# Reshaping a minibinder for a helix-hairpin-helix protein

The starting design is a 77-residue minibinder that lays two helices against a helix-hairpin-helix domain-containing protein from the Rhizobium/Agrobacterium group.

Target: MHSRQPTKRSDLVIRSNLPGWLIKALRESGVKRLSRLQQMSDKEVLDLPGVGTRSLQIIRTALAPDQQMH

Starting design: SANYNYSPASLRLINRVVDSNTRMFRAGEFESDEDLVLVEDGLRLLLERTGGYPSTHRRVQIALRALAAEQRRRAAQ

A model of the two together, with the target as the first chain:
Amino acid sequence: MHSRQPTKRSDLVIRSNLPGWLIKALRESGVKRLSRLQQMSDKEVLDLPGVGTRSLQIIRTALAPDQQMH
Amino acid sequence: SANYNYSPASLRLINRVVDSNTRMFRAGEFESDEDLVLVEDGLRLLLERTGGYPSTHRRVQIALRALAAEQRRRAAQ
């Protein structure tokens, strides 16, 4: 009944596949966790300095757990 | 115009981010052209929202000019 200790999977923005600049912008506003980012409304995300509609679309696509884009 | 109301703390954060963008454009520190597109989109949204705050609005304009200069430099390669 041995199971290997799972490799840590990070909820951290700095470990995500988001573009590097977007990671920096999110962290400067204090958004450090993908789970927090996923809970934010579109308005709240757009209120983060440096985040525009293209960044919002990237965030929603990257964090949608059941979404596969064509 | 006062379409958006910003607290002093929000304005300080905006100013810091925008000034950082200006420095990075001038230093050529953005990794890709795609990053420039993302930052431009955010700056244009701030430009639209900061009309009631002359100091912050001017910083956004400065950042957009630095972006345009960087885009020209990359296109001229």
């Amino acid at each position: 009944m041995h199971s290997r200790q799972p490799t840590k999977r990070s909820d951290l923005v700095i470990r995500s596949n988001l573009p590097g600049w977007l990671i920096k912008a999110l962290r400067e506003s204090g958004v450090k966790r993908l789970s927090r980012l996923q809970q934010m409304s579109d308005k709240e995300v757009l209120d983060l300095p440096g985040v525009g509609t293209r960044s919002l679309q990237i965030i929603r696509t990257a964090l949608a757990p059941d979404q596969q884009m064509h | 115009s006062a379409n958006y109301n910003y607290s002093p703390a929000s304005l300080r954060l905006i100013n810091r981010v925008v000034d950082s963008n200006t420095r990075m454009f001038r230093a050529g520190e953005f990794e890709s052209d795609e990053d420039l597109v993302l930052v431009e989109d955010g700056l244009r949204l701030l430009l639209e929202r900061t009309g009631g705050y002359p100091s912050t609005h001017r910083r956004v304009q400065i950042a957009l000019r630095a972006l345009a200069a960087e885009q020209r430099r990359r296109a001229a390669q």

On binder helix 1, L13, I14 and V17 gather around target P49. Helix 2 runs from target W21, past R54, to L46 and D47. All structures and binding effects here are computed by a model, not measured.

Each variant is built on and compared with the working design, the best so far. Mutated positions always belong to the binder.

## The two contact helices

The first variant combines L to F at position 38 with L to R at position 45. L38 nestles among target P19, W21, R54 and I58, while L45 meets target L46. The pair is predicted to be severely damaging and is dropped. No reliable bound arrangement emerges, so neither the added bulk nor the new charge can be singled out.

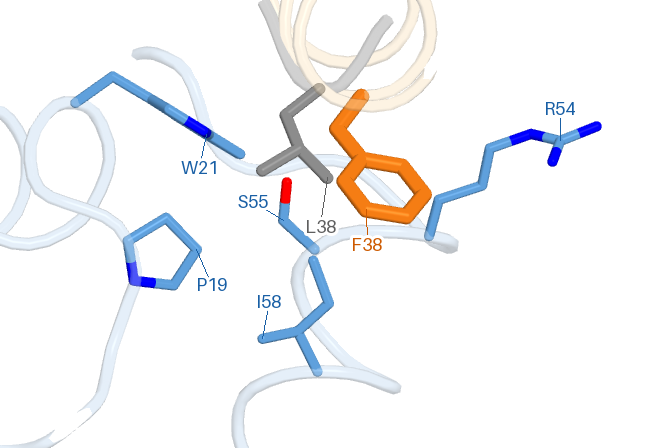
L to F at position 38 near target P19, W21, R54 and I58, with the old side chain gray, the new one orange and target residues blue. Only one of the repeated predictions is pictured each time, with dashes for its possible hydrogen bonds; the text counts only contacts that most of the models share.

Next come N to D at position 21, which grazes target W21, and Q to R at position 71, which has no regular target partner. This variant underperforms badly in silico. The model cannot place it with confidence, a result the sparse original contacts do not explain.

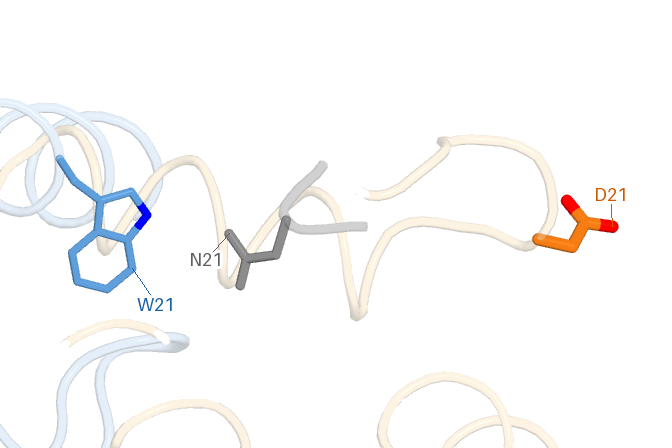
N to D at position 21 near target W21, overlaid on the working design's pose.

L to F at position 13 alters a contact with target E28, S29 and P49, while L to M at position 46 alters a faint one with target G50. The combination underperforms in silico. Both residues keep their partners, and binder D41 adds contact with target T53, leaving no obvious cause.

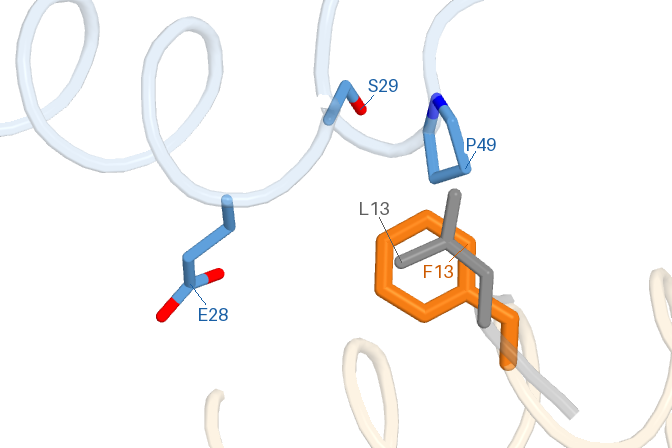
L to F at position 13 beside target E28, S29 and P49.

S to E at position 20 replaces a serine that only brushes target K24. The mutation is predicted to be advantageous and enters the working design. E20 makes no consistent contact in this model, though longer-range attraction to the positive K24 may help.

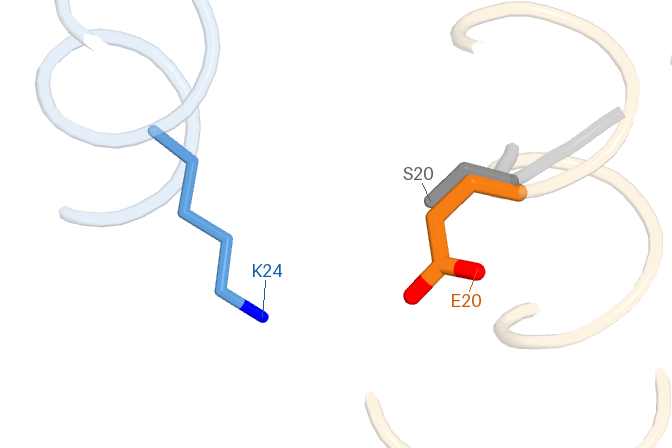
S to E at position 20 beside target K24.

## Along the target's loop and its flanks

Y to N at position 4 accompanies D to E at position 41. Y4 hydrogen bonds to target D47, while D41 rests against target G52 and R54 and hydrogen bonds to the backbone of T53 and R54. Predicted to be damaging, the pair is set aside. N4 loses the D47 bond, and E41 gains a salt bridge to R54 but gives up G52 and T53. The shorter aspartate may fit this backbone better, though either mutation could be responsible.

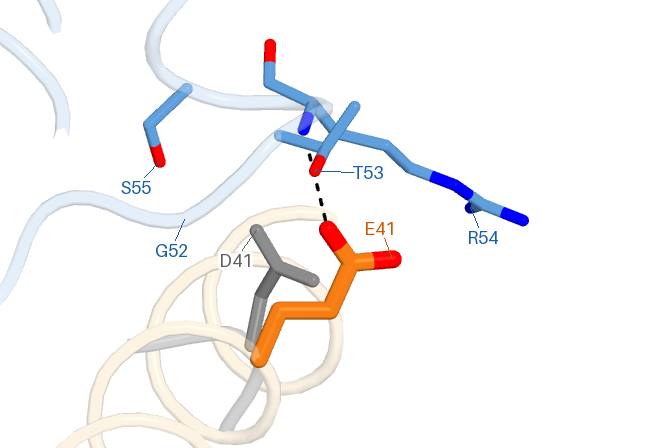
D to E at position 41 by target G52, T53, R54 and S55.

D to H at position 41 changes the same backbone contact, alongside L to F at position 45, the neighbor of target L46. In silico, the variant underperforms by a wide margin. It has no dependable docked structure; losing the carboxylate or accommodating two rings could each be costly.

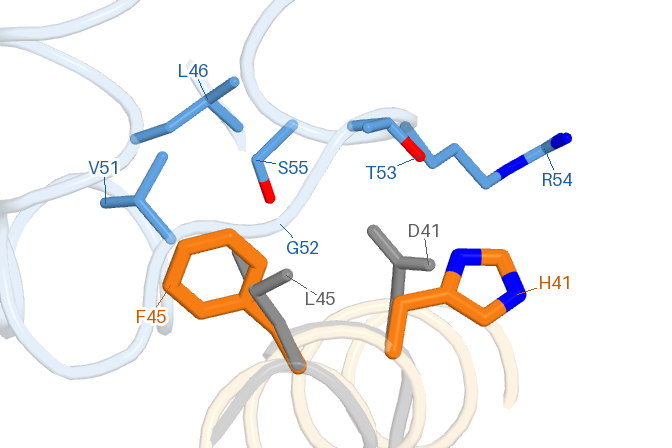
D to H at position 41 and L to F at position 45 near target L46 and V51 through S55, overlaid on the working design's pose.

On helix 1, I to M at position 14 is paired with R to E at position 16. I14 leans on target P49, and R16 skims target E28. The predicted damage is large. M14 still reaches P49, but E16 has no lasting partner. Repulsion from the acidic E28 is plausible, as is a cost from methionine's flexibility.

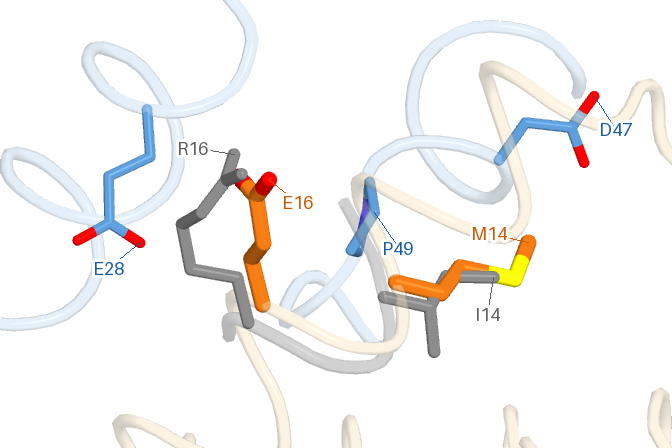
I to M at position 14 and R to E at position 16, with target E28, D47 and P49.

Another variant carries N to Q at position 21 and L to M at position 45, which currently rest on target W21 and L46, respectively. It outperforms the working design in silico, and both mutations are kept. Q21 lightly touches target W21 and G50, while M45 spans target L46 and G52. An unbranched chain may follow the loop more closely, but its contribution is not isolated here.

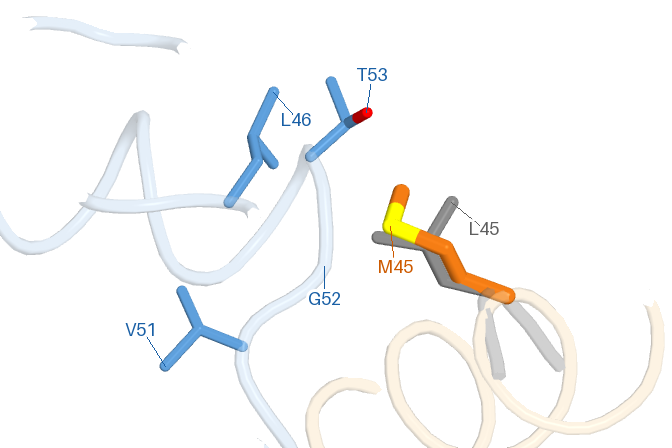
L to M at position 45 beside target L46, V51, G52 and T53.

Y to H at position 4 comes with R to Y at position 49. Y4 now has no stable contact, whereas R49 hydrogen bonds to the backbone of target L46 and forms a salt bridge with target D47. Together they are predicted to be highly damaging. Neither replacement engages the target, pointing to the lost arginine interactions as the likely cause.

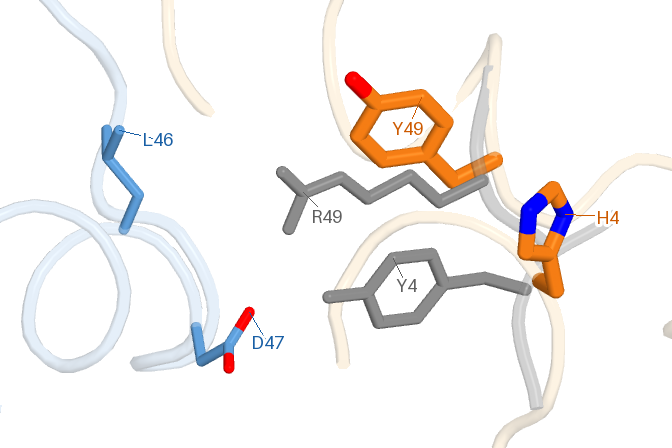
R to Y at position 49 and Y to H at position 4, with target L46 and D47.

## The surface around target W21 and P49

V to F at position 17 enlarges a residue touching target E28 and P49, and F to L at position 25 changes one outside the regular contacts. The variant outperforms in silico and becomes the working design. F17 leaves E28 and lies across target W21, A25, P49 and G50, while L25 remains uninvolved. The ring probably helps by covering this largely nonpolar patch, though L25 may contribute indirectly.

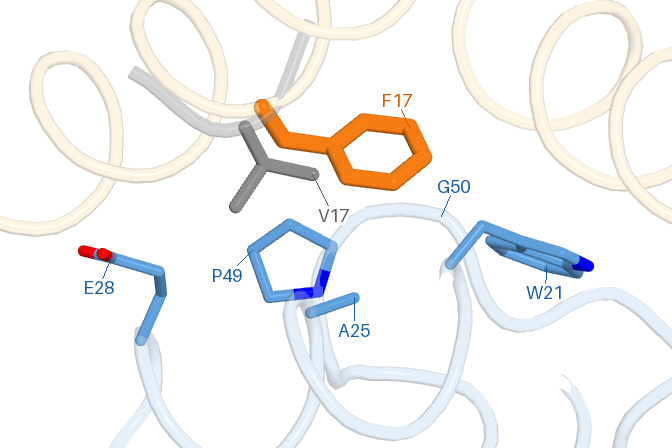
V to F at position 17 among target W21, A25, E28, P49 and G50.

L to M at position 13 is tried with L to F at position 38. L13 now only grazes target E28 and P49, while L38 sits against target W21, R54 and I58. This combination underperforms in silico. M13 shifts to target S29, and F38 keeps leucine's partners. Both variants containing F38 fare poorly, suggesting an awkward fit, although neither tests it alone.

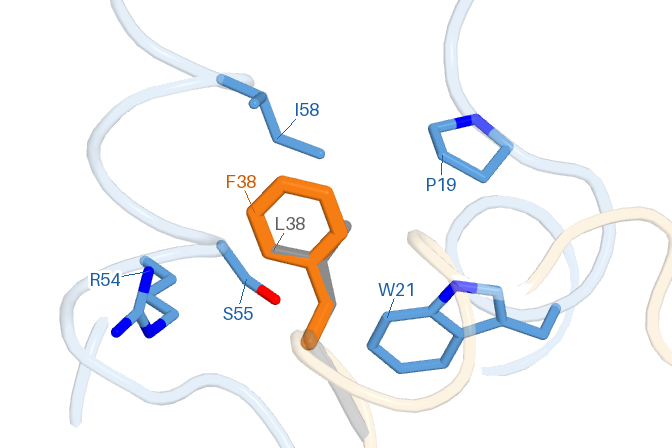
L to F at position 38 among target P19, W21, R54 and I58.

I to R at position 14 and L to D at position 38 put charges at the contacts with target P49 and with target W21, R54 and I58, respectively. They are predicted to be tolerated, but bring no clear gain and are not kept. R14 retains P49 and hydrogen bonds to the backbone of target D47. D38 loses W21, keeps I58 and forms a salt bridge with R54. New polar bonds may offset the lost nonpolar contact.

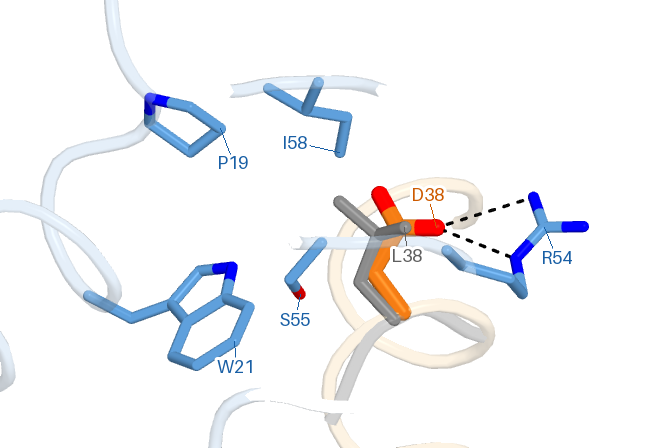
L to D at position 38 near target W21, R54 and I58.

F to H at position 30 swaps the ring that a binder loop lays on target W21. The predicted effect is neutral, so F30 stays. Histidine preserves the contact, suggesting that a smaller, more polar ring can serve.

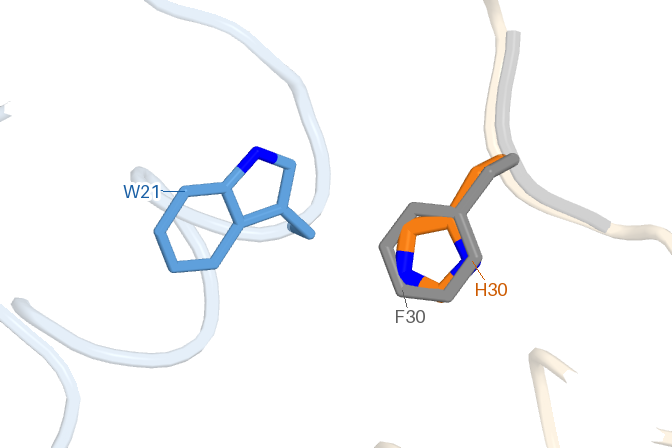
F to H at position 30 against target W21.

## Across the interface, from target W21 to D47

F to K at position 30 revisits that W21 contact, together with R to Q at position 49, the partner of target L46 and D47. The variant underperforms sharply in silico. K30 hardly reaches W21, and Q49 makes neither of arginine's bonds. Binder D35 gains a hydrogen bond to W21, while binder M45 loses target G52. A need for R49 would again fit, though the missing ring may also matter.

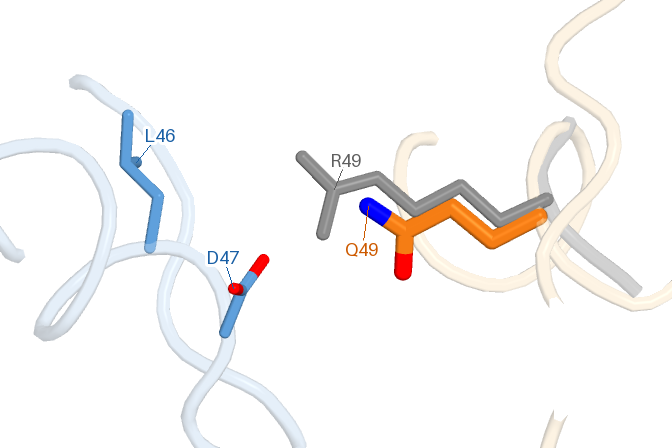
R to Q at position 49 beside target L46 and D47.

L to A at position 13 trims a marginal contact with target E28 and P49, while M to L at position 45 restores the original residue where methionine meets target L46 and G52. The pair is predicted to be tolerated, leaving the working design unchanged. A13 just brushes P49, and L45 lightly touches target L46, V51 and G52. Unless the effects cancel, neither L13 nor M45 seems essential.

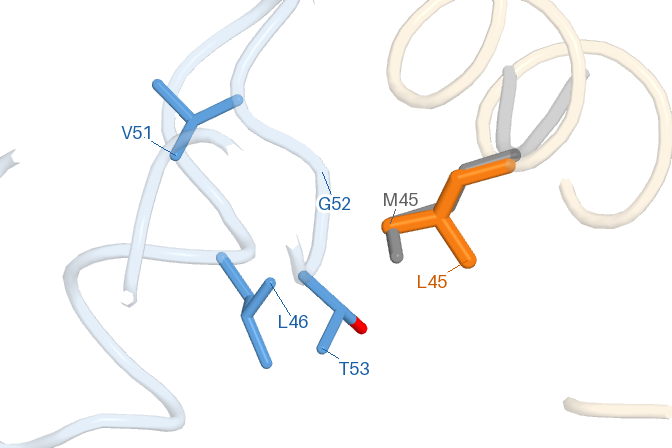
M to L at position 45 by target L46, V51, G52 and T53.

F to R at position 17 replaces the ring covering target W21, A25, P49 and G50. This single mutation is predicted to be strongly damaging. R17 forms a salt bridge with target E28 and a hydrogen bond to the P49 backbone. Binder L38 trades target W21 for P19, and binder D41 adds contact with target T53. The new bonds apparently cannot replace the ring's nonpolar coverage.

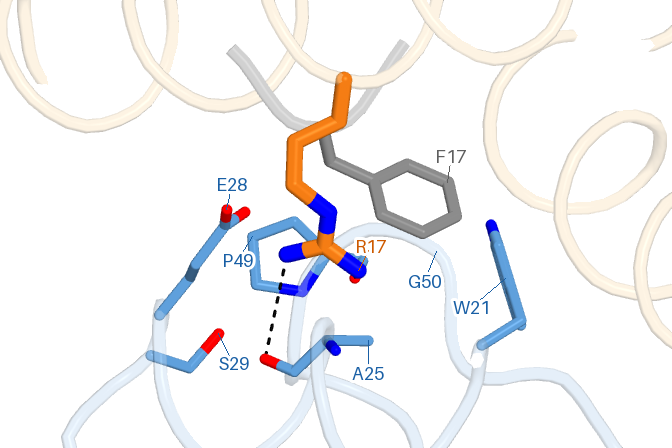
F to R at position 17 among target W21, A25, E28, P49 and G50.

## What the target wants from a binder

The best design carries S to E at position 20, N to Q at position 21, L to M at position 45, V to F at position 17 and F to L at position 25. It far outperforms the starting design in silico, with a confidently modelled interface.

Final design: SANYNYSPASLRLINRFVDEQTRMLRAGEFESDEDLVLVEDGLRMLLERTGGYPSTHRRVQIALRALAAEQRRRAAQ

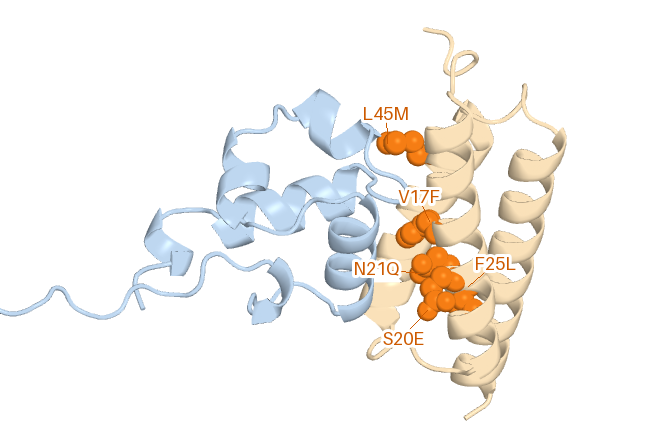
The final complex, with the target pale blue, the binder pale orange and the mutated side chains as orange spheres.

The predictions favor a nonpolar center, with an aromatic ring at binder position 17 bridging target W21 and P49. Phenylalanine or histidine suits position 30 against W21, and methionine or perhaps leucine suits position 45 near target L46. Position 38 accepts leucine, or aspartate when accompanied by binder R14.

Around this center, they favor well-placed charges. Binder D41 holds the backbone of target T53 and R54, and binder R49 engages target L46 and D47. In the final model, binder R16 and E20 also form salt bridges with target E28 and K24, respectively.

The clearest thing to avoid is arginine at position 17. With less certainty, because these mutations come in pairs, the predictions also discourage replacing D41 or R49, reversing the charge at position 16, and placing phenylalanine at position 38, aspartate at position 21, or arginine or phenylalanine at position 45.